Interviewer: The target is a bacterial VapC family toxin from a type II toxin-antitoxin system.

Target sequence: MLALVDSGAQVGISAVAWYEFSRGPRTPQQLAVARSFFGPEGVASFSEAVAADAAEVFRSLGCPRTRGNDIAIGVTAVHHGALLLTRNMRDFAGIPDLQLLQA

Starting nanobody, numbered sequentially like the target: QVQLVESGGGLVQAGGSLRLSCTASGYTGSPPRMAWYRQAPGKERELVAAISSKGYTNYADSVKGRFTISRDNTKNTVSLQMDSLKPEDTAVYYCNARVPDTERIYVENFWGQGTQVTVSS

Structure prediction before any mutation:
């Protein structure tokens, strides 16, 4: 699960990452437990501004068909000035201004 | 140590314009994400506009189309051009920088002292 460190040590998640987690084999109880780990800001929205910038990044990286969701997640982190924690830093290569930490 | 110095606030008539400026110093590496927040009396501090190091911007709905955030990385300055000002824009405006610290797994927030903007009808 791709977490954001946002505003101090607060832990959150992009809406796209939450969607990817939630569409997996999760019970409602497991989703409730996972959601309880996020702070008051919780799930970061995929806004129109994020979408526009993510689309530009997608094109600038050569329209990488399999990276659409990762680009959306990364640009969400950039808009928040957040650290993105990931097990696979290569998935987020080339996204401008993105601060990554391997989990 | 990151330091932020704001200027440009003041009193203006409704429909007028002001330009706020914030100069950042003391950071290392890439210029940080910068933002303007405002706080009116009795209200919580709210985001007005933000800009990434590479210039990606976002705006609060209440200021979209009227305010423009920009940055000049050669001068380490972030500006907020405020046009078509309304009395509802009256607030103390604060410059903010978010500086990630990967060693501490923490995002440090730095704030300026604030500058008063007053819009009279």
């Amino acid at each position: 699960m791709l977490a954001l460190v946002d505003s101090g040590a607060q832990v959150g998640i992009s809406a796209v990452a939450w969607y990817e987690f939630s569409r997996g084999p999760r019970t409602p109880q497991q989703l409730a437990v996972a959601r309880s780990f996020f702070g008051p800001e919780g799930v970061a929205s995929f806004s129109e501004a994020v979408a526009a910038d993510a689309a530009e990044v997608f094109r600038s990286l050569g329209c990488p068909r399999t990276r659409g969701n990762d680009i959306a997640i990364g640009v969400t982190a950039v808009h928040h000035g957040a650290l993105l924690l990931t097990r696979n830093m290569r998935d987020f290569a080339g996204i401008p201004d993105l601060q990554l930490l391997q989990a | 140590q990151v330091q932020l110095v704001e200027s440009g606030g003041g009193l203006v008539q409704a429909g007028g314009s002001l330009r706020l400026s914030c100069t950042a110093s003391g950071y290392t590496g890439s210029p940080p994400r910068m933002a303007w927040y405002r706080q009116a009396p009795g209200k919580e501090r709210e985001l007005v506009a933000a800009i990434s190091s590479k210039g990606y911007t976002n705006y609060a709905d209440s200021v979209k189309g009227r305010f423009t955030i920009s940055r000049d990385n050669t001068k380490n300055t972030v500006s907020l051009q405020m046009d078509s000002l309304k009395p509802e824009d009256t607030a103390v405006y604060y410059c903010n920088a978010r500086v990630p610290d990967t060693e501490r797994i923490y995002v440090e927030n730095f704030w300026g002292q604030g500058t008063q903007v007053t819009v009279s009808s």

Designer: Nothing here is measured in a lab; the structures and outcomes are all computed predictions.

Interviewer: The first mutant changes the binder's CDR3: Arg98 to Gln and Val107 to Lys. Arg98 forms a salt bridge with target Asp6, while Val107 touches target Val5 and pairs backbones with Gly8. Do these swaps cost us binding?

Designer: Yes, much of the predicted binding is lost, and no reliable pose emerges. Gln lacks the charge for that bridge, and Lys may sit poorly against greasy Val5, but either could be responsible.

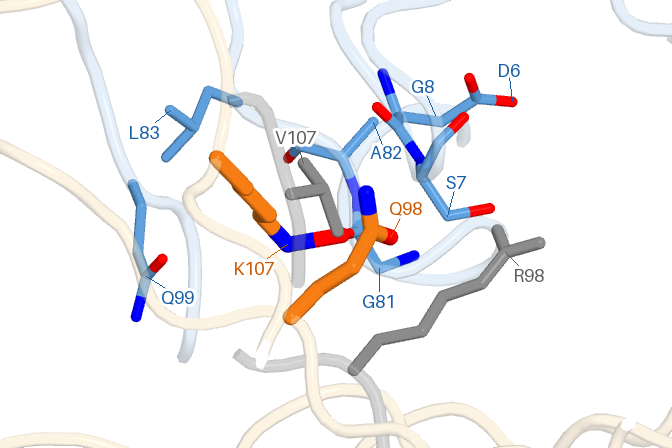
Val107 to Lys and Arg98 to Gln near target Asp6 and Gly8, with old side chains gray, new ones orange and target residues blue. Only one of the repeated predictions is pictured each time, with dashes for its possible hydrogen bonds; the discussion ignores those that don't recur across predictions.

Interviewer: CDR3's Ile105 rests on target Leu85 and Leu101, and Tyr106 on target Gly8 and Ala9. Tell me whether Ile105 to Tyr with Tyr106 to Val affects binding.

Designer: It seems to: predicted binding weakens sharply, with no dependable structure. Perhaps Tyr crowds the leucines, or Val covers too little of the surface the ring did.

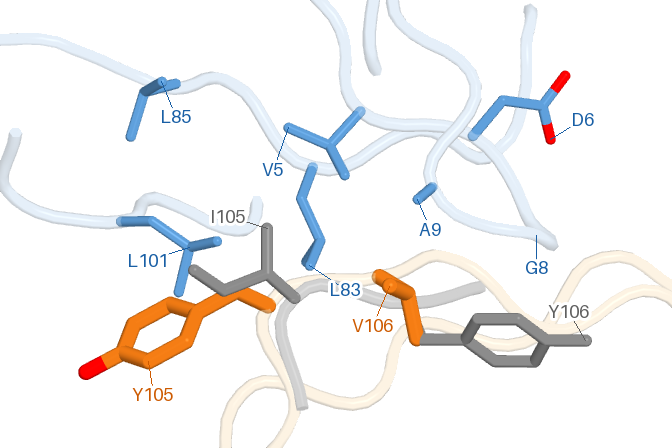
Ile105 to Tyr and Tyr106 to Val near target Gly8, Ala9, Leu85 and Leu101.

Interviewer: CDR2's Ser53 makes a backbone hydrogen bond to target Asp97, and CDR3's Thr102 touches target Leu83. Do Ser53 to Asn and Thr102 to Arg reduce affinity?

Designer: No, predicted affinity increases, and both carry forward. Arg102 keeps Leu83 and hydrogen-bonds to the target's Leu100 backbone, so its reach may help. Asn53 only grazes Asp97. The binder's Lys54 gains a salt bridge with target Asp53, while Arg98 loses its own.

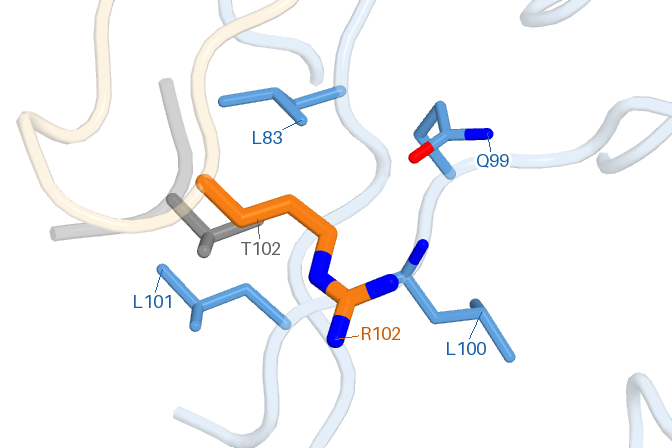
Thr102 to Arg near target Leu83, Gln99, Leu100 and Leu101.

Interviewer: Now Ser52 to Phe, Lys54 to Arg and Arg102 to Ile. CDR2's Ser52 touches target His79, and the other two make the bonds you just described. Can this mutant out-bind the best design so far?

Designer: No, it is predicted to fall short. Phe52 still meets His79, and Arg54 keeps the bridge and adds target Pro96. Ile102 touches target Leu83 and Gln99, but its side chain cannot hydrogen-bond to Leu100, which may explain some of the loss.

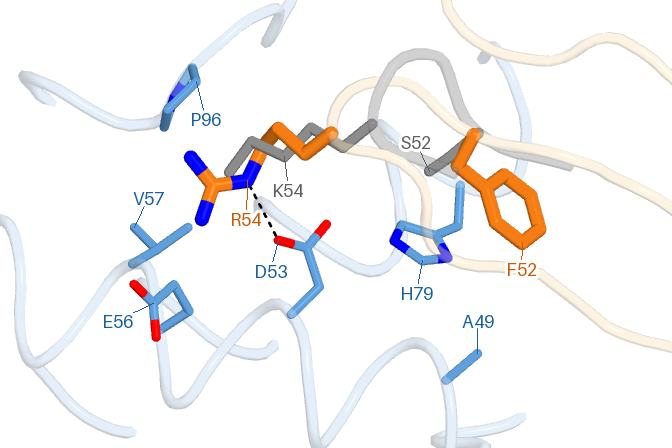
Lys54 to Arg and Ser52 to Phe near target Asp53, His79 and Pro96.

Interviewer: CDR2's Thr57 just brushes target Ala49, and CDR3's Glu108 has no lasting contact. Weaker or stronger with Thr57 to Ile and Glu108 to Asp?

Designer: Stronger, by prediction, so both stay. Their contacts don't explain it, since Ile57 only skims the target and Asp108 stays clear. Nearby, the binder's Ser52 and Asn53 regain hydrogen bonds to target Asp97, and Lys54 loses its bridge.

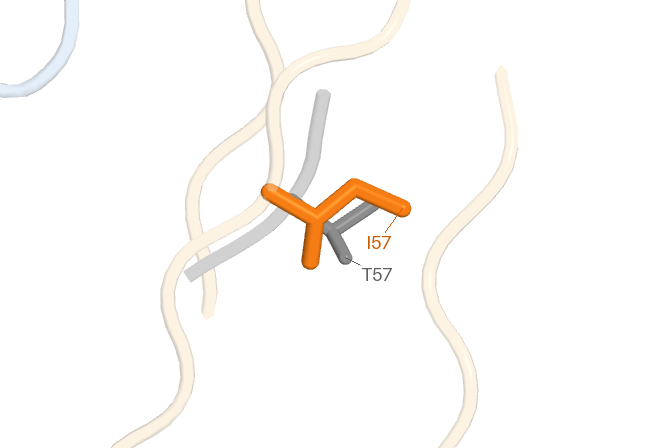
Thr57 to Ile, with the old binder laid onto the new pose and no target residue close enough to draw.

Interviewer: CDR2's Tyr56 lies against target Asp53, Val57 and Pro96, and CDR3's Pro100 against target Leu83 and Gln99. Is there a cost to Tyr56 to Trp with Pro100 to Ile?

Designer: Yes, a large predicted loss, with the pose left uncertain. Trp may be too bulky, or the loop may need proline's rigidity.

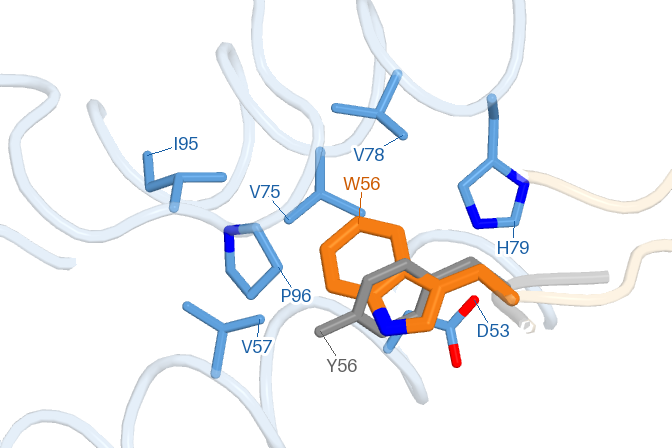
Tyr56 to Trp near target Asp53, Val57, His79 and Pro96.

Interviewer: Take Ser52 to Asn, Tyr56 to Lys and Arg98 to Leu. Ser52 bonds to target Asp97, Tyr56 touches Asp53, and Arg98 again bridges to Asp6. Tell me whether binding changes.

Designer: It seems to weaken greatly in the prediction, which settles on no clear pose. Leu cannot make arginine's polar bonds, and Lys lacks tyrosine's flat packing face; both are plausible causes.

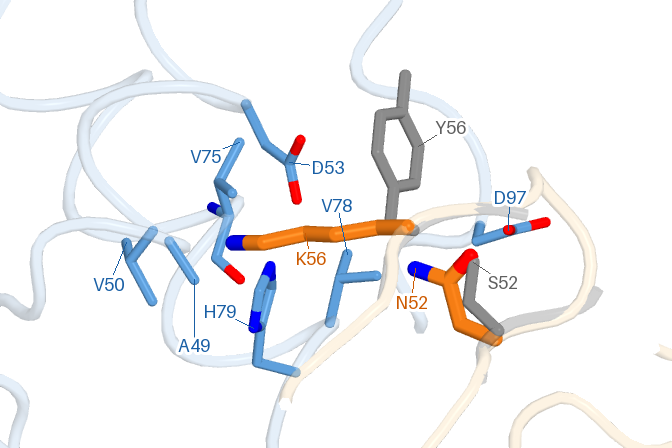
Tyr56 to Lys and Ser52 to Asn, laid onto the earlier pose, near target Asp53, His79 and Asp97.

Interviewer: CDR1's Arg33 hydrogen-bonds to the target's His79 backbone and touches His80 and Gly81, while Ile57 hardly reaches the target. Do Arg33 to Leu and Ile57 to Thr reduce affinity?

Designer: Yes, predicted affinity drops steeply, and the placement is unreliable. Leu's side chain has no donor for that bond, though undoing Ile57 may also matter.

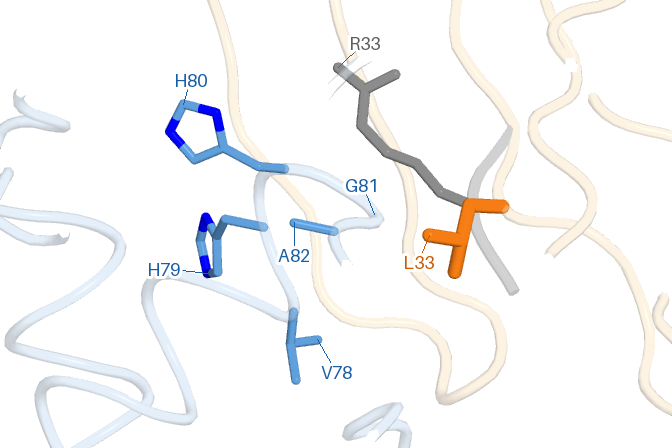
Arg33 to Leu, laid onto the earlier pose, near target His79, His80 and Gly81.

Interviewer: Can Tyr56 to Lys with Arg98 to Ser out-bind the best design so far? That replaces the ring on target Asp53 and Val57 and the bridge to Asp6.

Designer: No, it is predicted to fall far short, without a trustworthy pose. Ser52 is intact this time, so these two suffice. Ser at 98 is probably too short to span the target's Asp6 and His80.

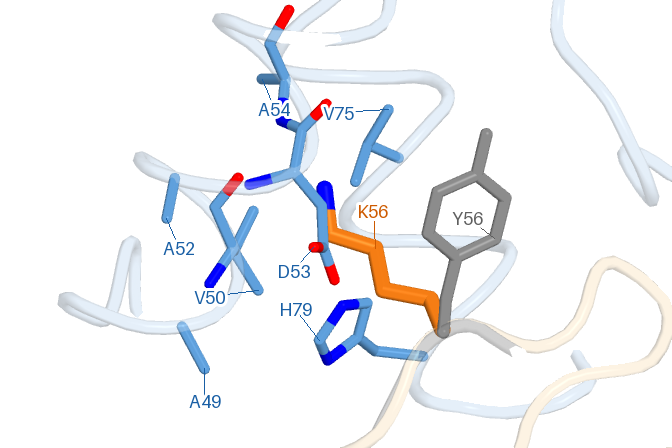
Tyr56 to Lys, laid onto the earlier pose, near target Asp53, Val75 and His79.

Interviewer: Ser52 bonds to target Asp97, and Tyr106 covers target Gly8 and Ala9. Weaker or stronger with Ser52 to Tyr and Tyr106 to Met?

Designer: Much weaker in the prediction, with no convincing complex. Position 52 may lack room for a ring, and flexible Met may replace the ring at 106 poorly.

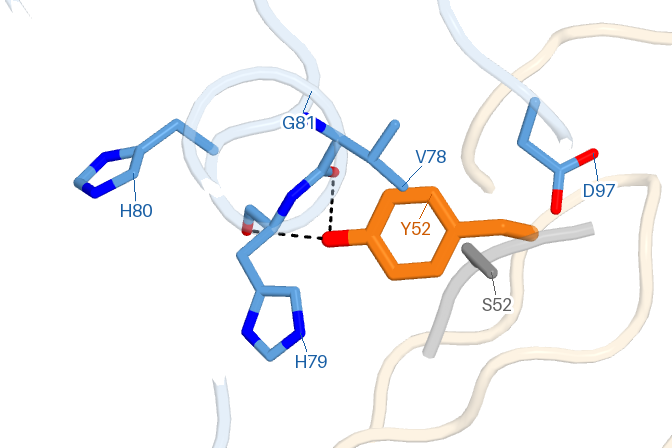
Ser52 to Tyr near target Val78, His79 and Asp97.

Interviewer: Next come Arg33 to His, Ile57 to Thr and Val107 to Ile. Arg33 holds the target's His79 backbone, Ile57 is peripheral, and Val107 meets target Val5, Ser7 and Gly8. Do we lose anything?

Designer: Yes, a great deal of predicted binding. His33 and Thr57 make no consistent contact, and Ile107 lies on target Leu83 without the backbone bond to Gly8. That suggests CDR3 has slipped, though no single swap can be blamed.

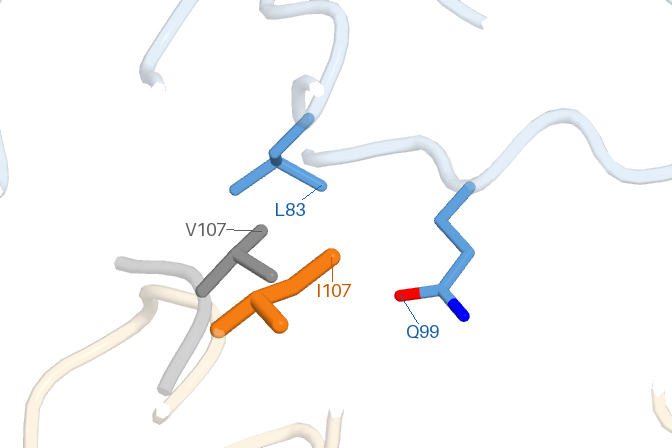
Val107 to Ile, with the old binder laid onto the new pose, near target Leu83 and Gln99.

Interviewer: In CDR3, Asn109 hydrogen-bonds to target Ser7, and Tyr106 lies over Gly8 and Ala9. Tell me whether Tyr106 to Trp with Asn109 to Pro affects binding.

Designer: It does: predicted binding falls heavily, and the pose is unresolved. Pro removes a polar side chain and restricts the backbone, while Trp may overfill its spot.

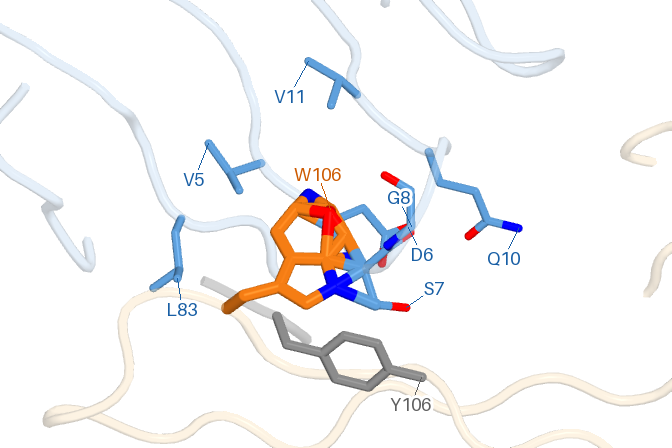
Tyr106 to Trp near target Val5, Ser7 and Gly8.

Interviewer: Ser52 bonds to target Asp97, Lys54 contacts target Pro96 and Asp97, and Asn109 bonds to target Ser7. Do Ser52 to Thr, Lys54 to Val and Asn109 to Asp reduce affinity?

Designer: No, predicted affinity rises, and all three are kept. Thr52 now nestles against target Val78 and His79, Val54 stays on Pro96 and Asp97, and Asp109 retains the Ser7 bond. The binder's Tyr56 moves from target Val57 and Pro96 to Val75, Val78 and His79. Closer packing on that helix may outweigh the lost hydrogen bonds to Asp97.

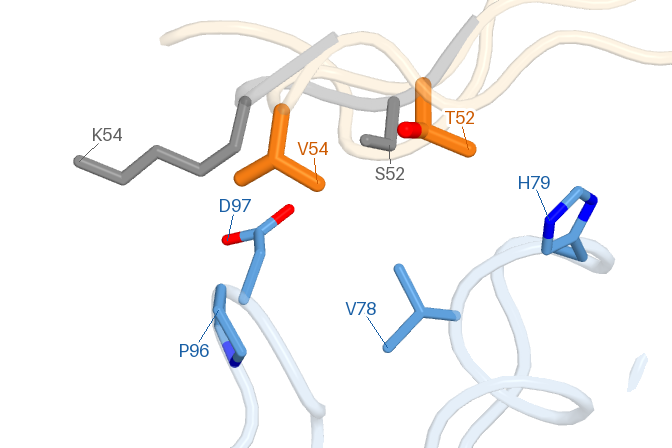
Lys54 to Val and Ser52 to Thr near target Val78, His79, Pro96 and Asp97.

Interviewer: Thr52 now touches target Val78 and His79, and Val107 meets target Val5, Asp6 and Gly8. Can Thr52 to Val with Val107 to Asn out-bind the best design so far?

Designer: No, it is predicted to trail badly, with no firm pose. Val is about Thr's size, so the missing hydroxyl could matter, or polar Asn may suit Val5 poorly.

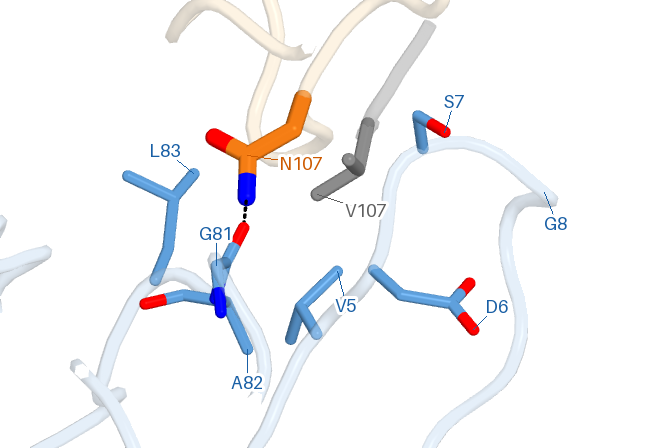
Val107 to Asn near target Val5, Asp6 and Gly8.

Interviewer: Pro100 sits on target Leu83 and Gln99, and Arg102 hydrogen-bonds to target Gln99 and the Leu100 backbone. Weaker or stronger with Pro100 to Thr and Arg102 to Tyr?

Designer: Far weaker, as modelled, and the arrangement is uncertain. Tyr probably cannot reproduce arginine's bonds, and Thr may loosen the loop.

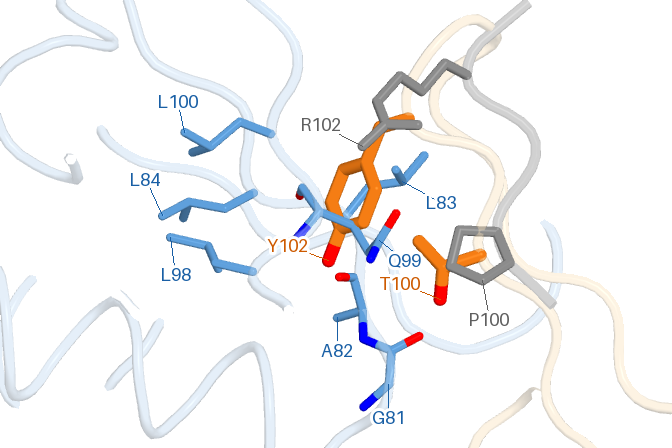
Arg102 to Tyr and Pro100 to Thr, laid onto the earlier pose, near target Leu83, Gln99 and Leu100.

Interviewer: Ile57 skims target Ala49, Asp53 and His79, and Tyr106 still covers Gly8 and Ala9. Do Ile57 to Pro and Tyr106 to Trp cost us binding?

Designer: Yes, the predicted loss is large, with no credible pose. Trp106 has now fared badly with two different partners, which casts suspicion on it, but each partner was a proline that could distort the backbone.

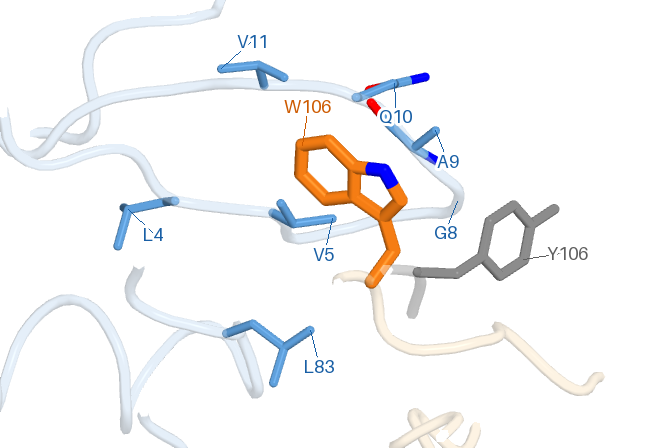
Tyr106 to Trp, laid onto the earlier pose, near target Val5, Gly8 and Ala9.

Interviewer: Arg33 bonds to the target's His79 backbone, Val54 touches Pro96 and Asp97, and Tyr56 lies along the helices from Asp53 to His79. Tell me whether Arg33 to Asn, Val54 to Leu and Tyr56 to Asp affect binding.

Designer: They seem to: predicted binding weakens severely, leaving no clear pose. Asp56 would put a negative charge beside target Asp53, and Asn33 may be too short for arginine's bond.

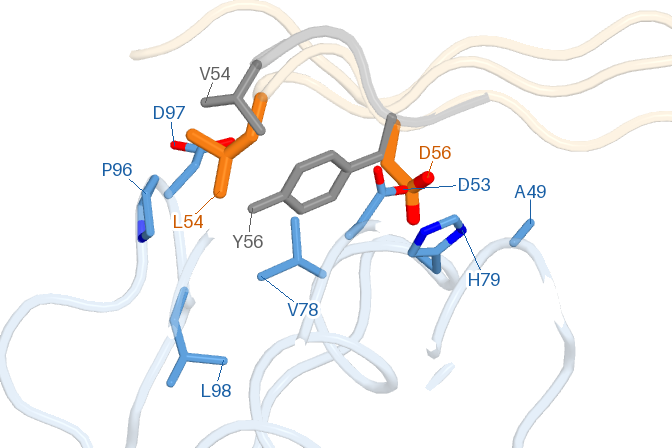
Tyr56 to Asp and Val54 to Leu, laid onto the earlier pose, near target Asp53, His79 and Pro96.

Interviewer: CDR3's Asp101 grazes target Leu83, while Arg33 and Val107 bond to the target's backbone at His79 and Gly8. Do Arg33 to Ser, Asp101 to Leu and Val107 to His reduce affinity?

Designer: Yes, predicted affinity decreases greatly, and no pose is dependable. Ser likely lacks the reach, and His may disturb the close backbone pairing. Leu101's part is unclear.

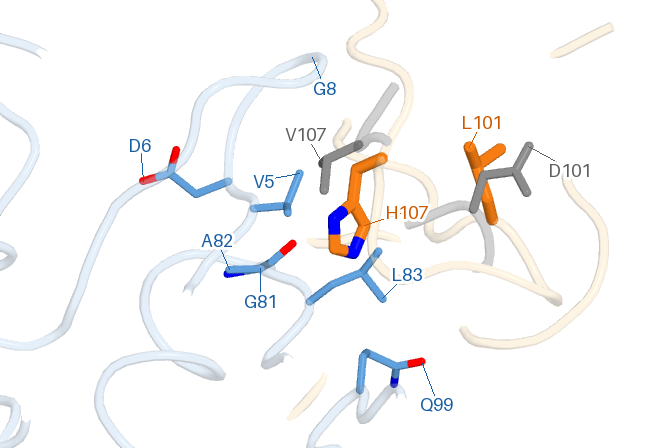
Val107 to His and Asp101 to Leu near target Val5, Gly8 and Leu83.

Interviewer: Which design comes out best overall?

Designer: The one carrying Ser52 to Thr, Ser53 to Asn, Lys54 to Val, Thr57 to Ile, Thr102 to Arg, Glu108 to Asp and Asn109 to Asp. It is predicted to bind far better than the start, with a confidently modelled interface.

Its sequence: QVQLVESGGGLVQAGGSLRLSCTASGYTGSPPRMAWYRQAPGKERELVAAITNVGYINYADSVKGRFTISRDNTKNTVSLQMDSLKPEDTAVYYCNARVPDRERIYVDDFWGQGTQVTVSS

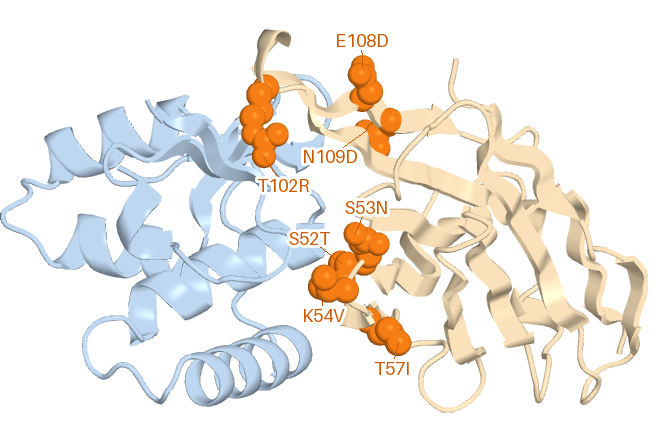
The whole final complex, target pale blue and binder pale orange, with side chains that differ from the start as orange spheres.

Interviewer: What does this target want from a binder?

Designer: The predictions favor long hydrogen-bond donors that reach the target's backbone: Arg33 to His79, Arg98 to Asp6 and His80, and Arg102 to Leu100. In CDR3 they also favor close packing, with Pro100 on target Leu83, Ile105 on Leu85 and Leu101, Tyr106 over Gly8 and Ala9, and Val107 against Val5 while pairing backbones with Gly8. A small polar residue at 109 serves target Ser7.

In CDR2, they favor compact Thr52 and the Tyr56 ring against target Val78 and His79, with Val54 beside Pro96. They argue against replacing the three arginines, putting rings at 52 or charges at 56, and changing 106 or 107. Since every mutant combines swaps, each preference for a single position remains an inference.